# A Helical Minibinder for the Phosphocarrier Protein NPr

The binder covers a mostly helical face of the phosphocarrier protein NPr, where exposed hydrophobic side chains lie alongside charged residues and short loops.

Target sequence: MIDTTVDVINKLGLHARASGKLIEVTTKFRSTIQIGKGDKLVDAKNILSLLMLGAGKGTTLRLVIDGADEEKALSEVQALFAAKFYEAD

Starting binder, 94 residues: SELERFSRRVLRLAGFSPEERERRLRLNAELIKEAGIEDEAEAAHARVLLAIQVLYDRGDPGWRRRKREGLALVDEFREEMRREREARRRARHQ

Computed backbone of the complex, before any changes:
Amino acid sequence: MIDTTVDVINKLGLHARASGKLIEVTTKFRSTIQIGKGDKLVDAKNILSLLMLGAGKGTTLRLVIDGADEEKALSEVQALFAAKFYEAD
Amino acid sequence: SELERFSRRVLRLAGFSPEERERRLRLNAELIKEAGIEDEAEAAHARVLLAIQVLYDRGDPGWRRRKREGLALVDEFREEMRREREARRRARHQ
């Protein structure tokens, strides 16, 4: 089980397009993937949950991944956040 | 509204029955409002993803293809909104 954090550094934060890109990554893995603020974690494979999270630029989110492919899932999720969801600026 | 017409088209092309399309249309409008999404292009994107979530949850093997098709429709919607803004701007300067 992995329990870590990721930072929202893209200008618009975890809006519909960014959330959609996160789902493209998370749904590739069999691991459970949870993301949220503090102890309020949601399923990172569920678009409604991500939209309701409302994470803006500057937010630090908790990321919890558990499964056989958890290390690869972590690597890809971290890369997506670091790349600002491939958004300009 | 253009967003409602778009939303019905997405739900129809994703294979929802007429009855389920109307139920989903109302539910998704409420969810988008609750999420604080006010931009129409962003709302259109969210409508596609919400519909695809249902297909994914049901194990529909075509959900990835439906997602690609739906996102292409979002690109069309975004272009239409851009053209409408430009047309309104030109009309104001006449």

NPr's Ile47, Leu48, Leu51 and Met52 form a hydrophobic patch beside its Lys45–Asn46 loop, while a neighbouring helix runs from Ala16 and Arg17 past Glu24 to Thr27. All structures and effects on binding described here come from computed models, with nothing measured. Each design places substitutions in the running best binder and is compared with it.

## The helix 3 face

The opening design combines H45Q and A46S. The binder's His45 rests against NPr's Arg17, and its Ala46 grazes NPr's Ala16 and Leu51. The pair is predicted to be damaging. No reliable complex emerges, so neither substitution can be singled out.

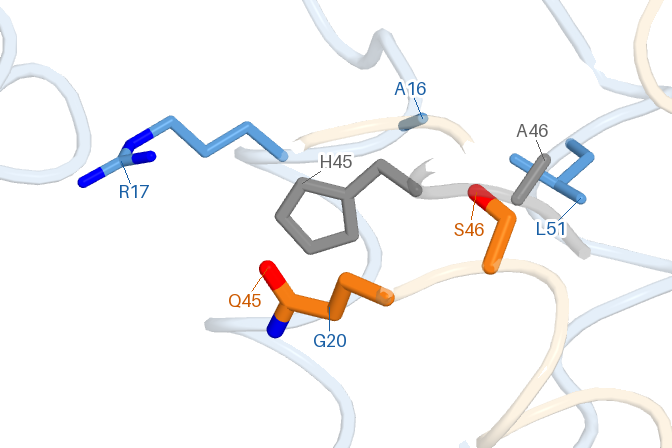
H45Q and A46S near NPr's Ala16, Arg17, Gly20 and Leu51, with old side chains gray, new ones orange and target residues blue. Here and below, any dashes link polar atoms that lie close in one sampled model; some don't hold up in repeat predictions, and the text doesn't count them.

L71M replaces a leucine on neighbouring helix 4 that brushes NPr's Glu24. It is predicted to be tolerated, with no gain, and is not kept. Methionine makes no lasting contact, although the binder's His45 now reaches NPr's Ala16 and its Arg64 hydrogen-bonds to the target's Glu24 backbone.

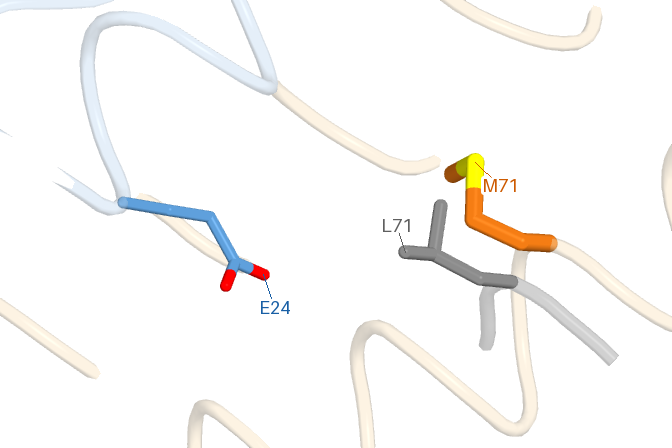
L71M beside NPr's Glu24.

Next come L50V and Y56T, at a leucine lying against NPr's Ile47 and Leu48 and a tyrosine covering its Thr27. The modelled interface deteriorates, and the binder's placement becomes uncertain. Both replacements are smaller and β-branched, so they may lose reach and destabilize the helix.

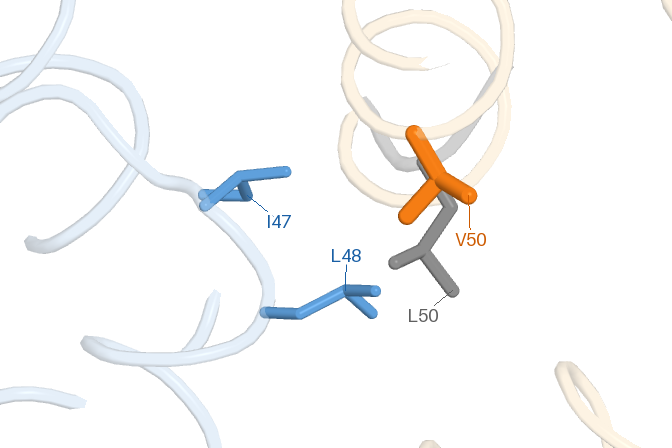
L50V with NPr's Ile47 and Leu48.

## Helix 4 and the target's Glu24

K67Q changes a lysine that leans on NPr's Glu24 and forms a salt bridge with it. The modelled interface improves greatly, making this the running best. Gln67 hydrogen-bonds to that glutamate. Meanwhile, the binder's Arg64 bonds to NPr's Thr27 and Glu24 backbone, and its His45 meets NPr's Ala16. The benefit may come from how the neighbours settle, which would outweigh the loss of one ion pair.

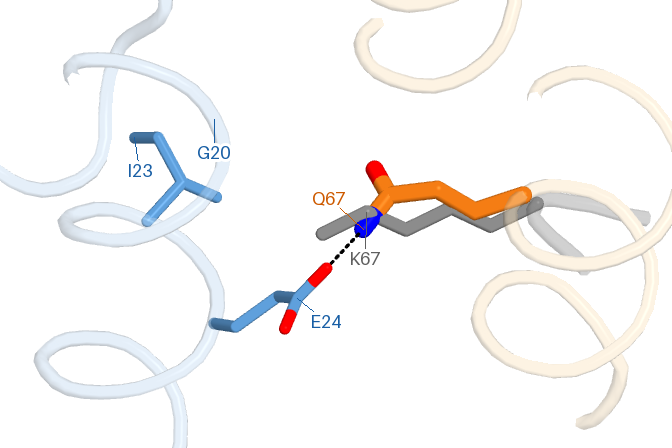
K67Q among NPr's Gly20, Ile23 and Glu24.

Y56W and R64G alter the tyrosine over NPr's Thr27 and the arginine bonded to its Thr27 and Glu24 backbone. Together they are predicted to be severely damaging, and no dependable complex forms. Glycine cannot supply arginine's bonds and tryptophan may crowd the site, but their effects are inseparable here.

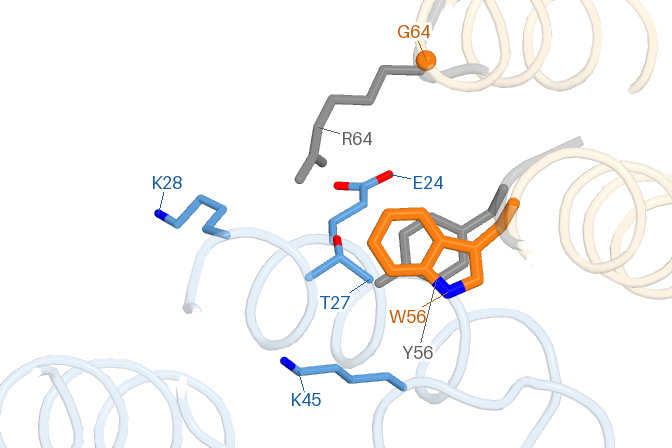
Y56W and R64G near NPr's Glu24, Thr27, Lys28 and Lys45.

## Contacts with the target's loops

I37L and E42Q change a loop isoleucine that skims NPr's Leu51 and a glutamate that sits against its Ala16, hydrogen-bonding to the backbone. The modelled interface deteriorates sharply. Leu37 settles against the target's Leu51, but Gln42 trades Ala16 for the target's His15, and the binder's Arg64 loses its backbone bond. The lost polar anchoring may outweigh the closer hydrophobic fit.

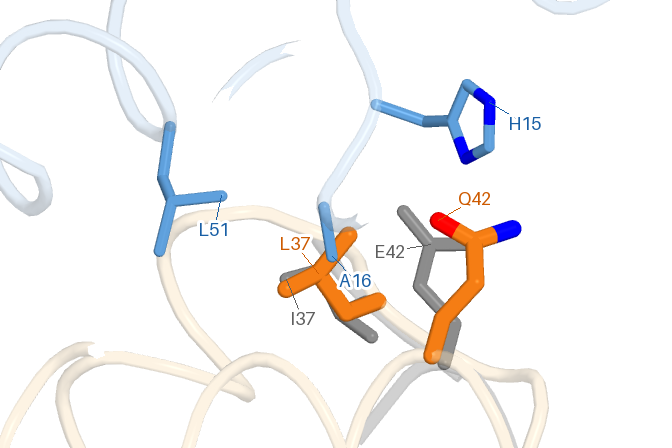
I37L and E42Q with NPr's His15, Ala16 and Leu51.

Q53S comes with L71W. The binder's Gln53 nestles against NPr's Asn46 and Ile47 and bonds to the Ile47 backbone, while its Leu71 lightly touches NPr's Glu24. The prediction is heavily damaging, leaving the binder without a convincing position. Serine is probably too short to reach that backbone, though the bulky tryptophan could also contribute.

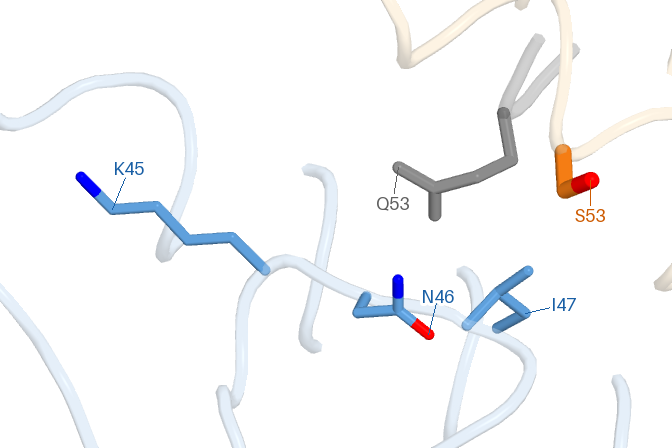
Q53S beside NPr's Lys45, Asn46 and Ile47.

H45M and Q53G replace the histidine against NPr's Ala16 and Arg17 and that same backbone-bonding glutamine. Again the modelled interface deteriorates badly, with no trustworthy arrangement. Glycine removes the amide and favors helices poorly, a plausible cause, although methionine's share is unknown.

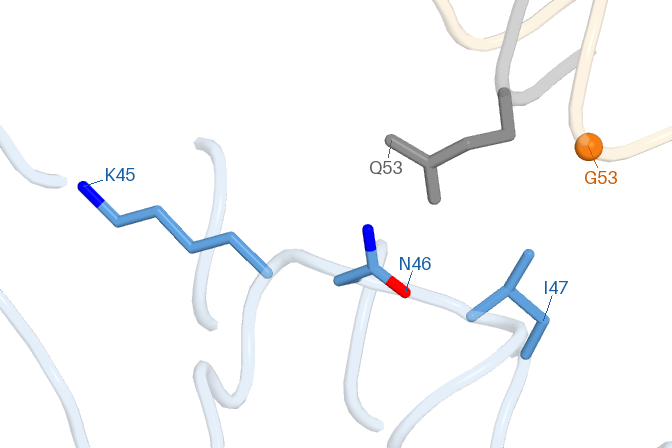
Q53G, laid onto the earlier design's pose, near NPr's Lys45, Asn46 and Ile47.

## Around the contact surface

I52M and M81R affect binder residues that make no persistent contact with NPr. The pair is predicted to be advantageous and joins the running best. Neither new side chain engages the target, but the binder's Gln53 adds a bond to NPr's Lys45 backbone, while its Gln67 lets go of NPr's Glu24. A subtle repositioning of the helices could be responsible.

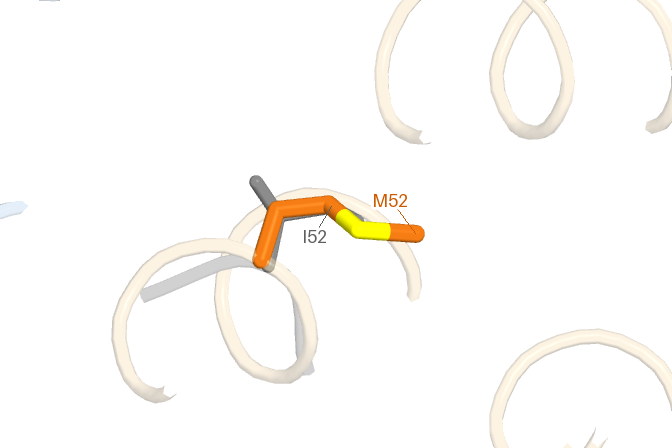
I52M, with no target residue close enough to draw.

L71M returns on this new background, where the leucine still just reaches NPr's Glu24. This time it is predicted to be strongly damaging. Met71 stays clear of the target, the binder's Gln67 regains its bond to NPr's Glu24, and its Arg78 approaches NPr's Arg17. Repulsion between the arginines may contribute, and evidently a substitution's effect depends on its background.

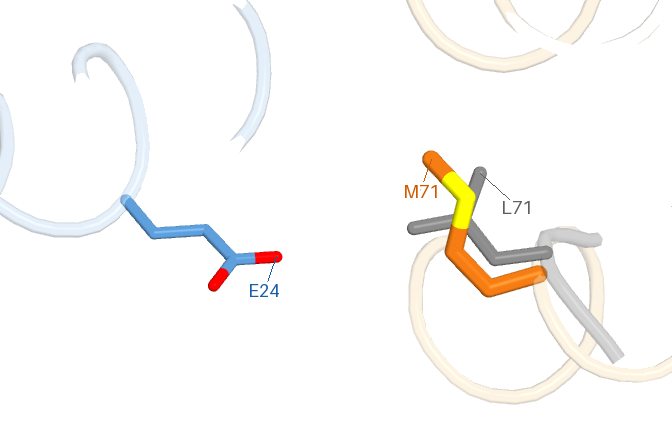
L71M and NPr's Glu24.

## The hydrophobic patch and its rim

A35E and Q53M change an alanine tucked against NPr's Leu51 and Met52 and the glutamine now bonded to its Lys45 and Ile47 backbone. The modelled interface deteriorates drastically, and no credible complex remains. Either could be at fault: glutamate brings charge to a greasy patch, and methionine lacks the amide for those bonds.

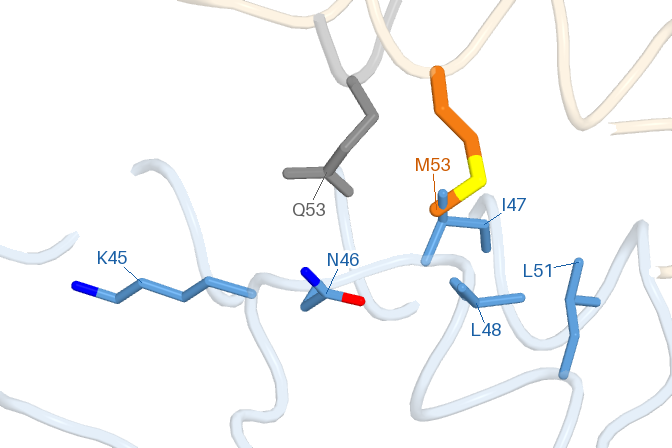
Q53M, laid onto the earlier design's pose, with NPr's Lys45, Asn46, Ile47, Leu48 and Leu51.

## Around the target's Ala16 and Arg17

H45T and R64P replace the histidine on NPr's Ala16 and Arg17 and the arginine bonded to its Glu24 and Thr27. This design is predicted to be damaging. Thr45 preserves the histidine's contacts, whereas Pro64 loses the arginine's. New bonds from the binder's Glu42 to NPr's His15 and its Gln67 to NPr's Glu24 do not compensate. Proline, which also disrupts helices, is the likelier culprit.

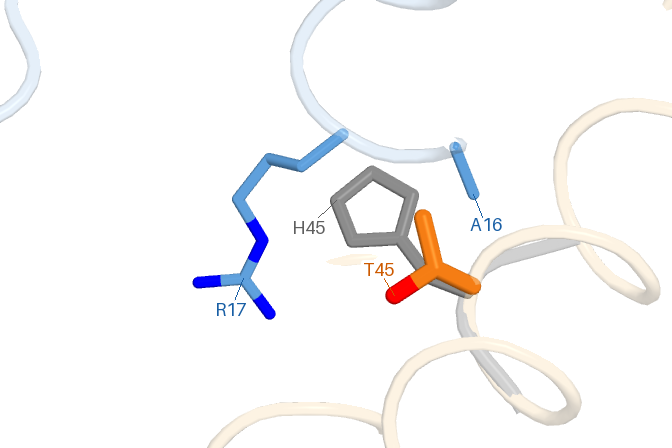
H45T against NPr's Ala16 and Arg17.

E42Q now appears alone, at the glutamate that touches NPr's Ala16 and bonds to its backbone. The modelled interface deteriorates. Yet Gln42 makes more contacts, hydrogen-bonding to the target's His15 and to its Ala16 and Arg17 backbone. The missing charge may be what matters, since a carboxylate suits the free backbone NH groups at the start of a helix.

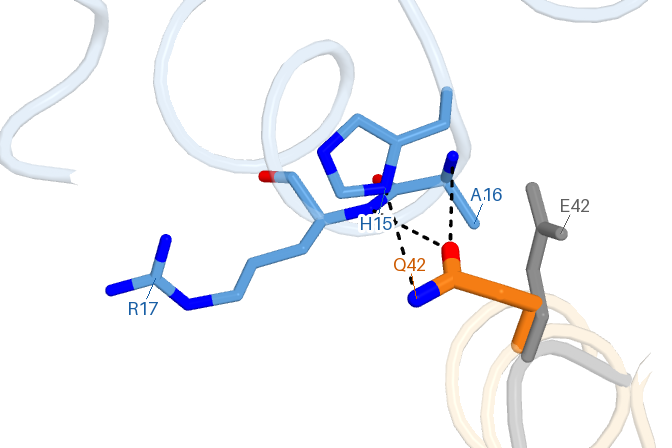
E42Q with NPr's His15, Ala16 and Arg17.

E42I puts a hydrocarbon side chain in place of that same glutamate. The predicted damage is large. Ile42 only grazes NPr's Ala16, and a restored bond from the binder's Gln67 to NPr's Glu24 does not rescue it. Isoleucine lacks both charge and hydrogen-bonding groups, which may explain why it fares worse than glutamine.

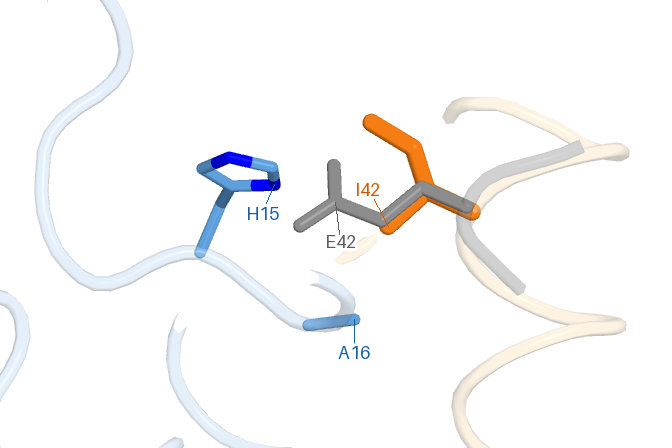
E42I near NPr's His15 and Ala16.

## Along helix 4 and across to helix 3

A91E changes an alanine near the binder's C-terminus that has no regular contact with NPr. It is predicted to be neutral and is not carried forward. Glu91 also stays off the target, probably too distant for its charge to matter.

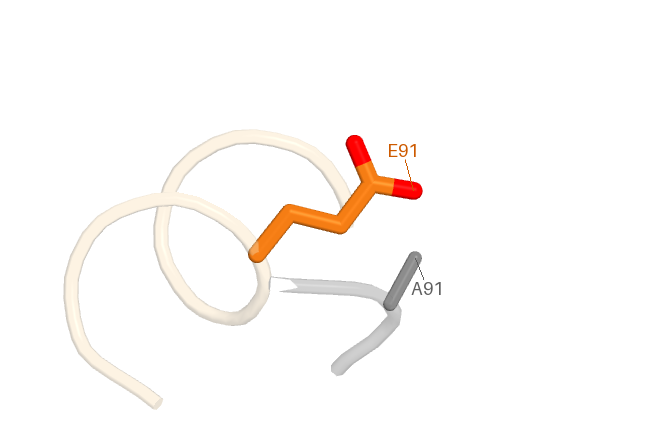
A91E, with the old binder laid onto the new pose and no target residue close enough to draw.

H45D and V74A alter the histidine against NPr's Ala16 and Arg17 and a valine with no stable target contact. The modelled interface improves, and both enter the running best. Asp45 forms a salt bridge with the target's Arg17, which Ala74 just brushes. The binder's Leu49, Leu50 and Trp63 gain contact with NPr's Ala16, Leu51 and Ile23, respectively. Charge pairing is an appealing explanation, but the smaller alanine may also permit a closer fit.

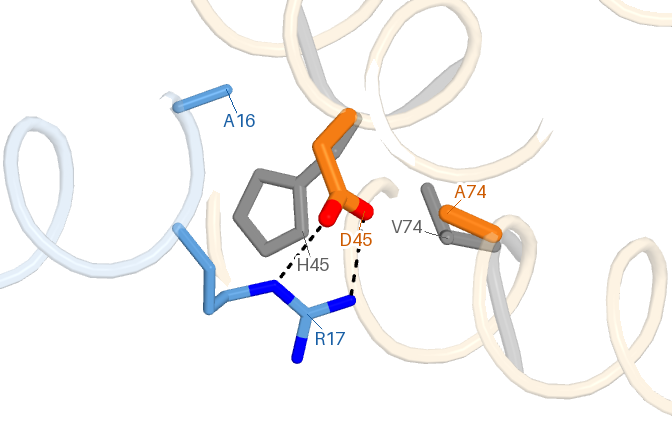
H45D and V74A with NPr's Ala16 and Arg17.

I37V and Q67R change the isoleucine resting on NPr's Leu51 and the glutamine bonded to its Glu24. The combination is predicted to be tolerated, leaving the running best unchanged. Arg67 forms a salt bridge with that glutamate and bonds to the target's Gly20 backbone, while the binder's Val37 and Leu50 both lose NPr's Leu51. Polar gains may offset hydrophobic losses.

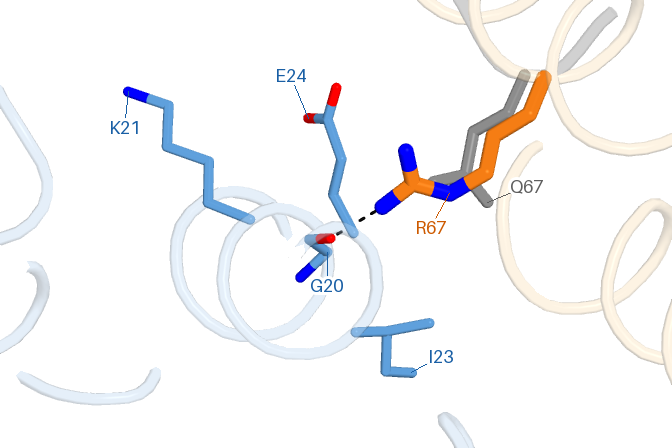
Q67R among NPr's Gly20, Lys21, Ile23 and Glu24.

## The target's Lys45–Ile47 backbone

Q53M by itself replaces the glutamine that lies against NPr's Asn46 and Ile47 and bonds to its Lys45 and Ile47 backbone. It is predicted to be severely damaging, and the binder no longer docks convincingly. Methionine is similar in size, so the amide's hydrogen bonds are probably what this position needs.

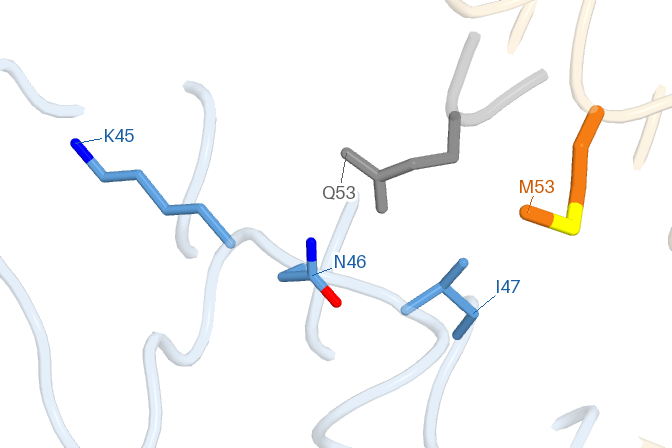
Q53M, laid onto the earlier design's pose, beside NPr's Lys45, Asn46 and Ile47.

## What this target wants

The best design carries H45D, I52M, K67Q, V74A and M81R. Its modelled interface is confident and far better than the starting one.

Final binder: SELERFSRRVLRLAGFSPEERERRLRLNAELIKEAGIEDEAEAADARVLLAMQVLYDRGDPGWRRRQREGLALADEFREERRREREARRRARHQ

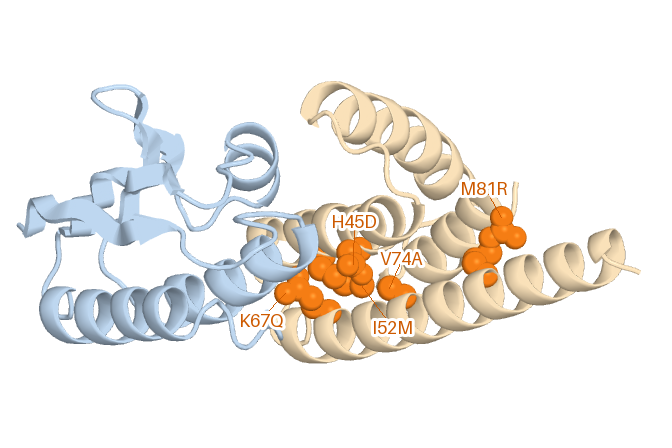
The final complex, with NPr pale blue, the binder pale orange and side chains that differ from the start as orange spheres.

The predictions favor two polar anchors on the binder: Gln53 for NPr's Lys45–Ile47 backbone, and negatively charged Glu42 at its Ala16. Every design replacing either fares worse. Near the target's Arg17 they favor acidic binder residues, with Asp45 and Asp75 both forming salt bridges, although Asp45 improves the model only as part of a pair.

At NPr's Glu24 and Thr27, the models favor the binder's Arg64, with glutamine over lysine at binder position 67; arginine there is tolerated alongside I37V. The binder's Leu31, Ala35, Ile37, Leu49 and Leu50 cover the hydrophobic patch, and its Tyr56 and Trp63 lie over NPr's Thr27.

The predictions argue against removing the anchors' polar groups or replacing the binder's Leu71 in the improved background. More tentatively, because these come from paired substitutions, they disfavor glycine or proline in the contacting helices, and shorter or newly charged side chains against the hydrophobic patch.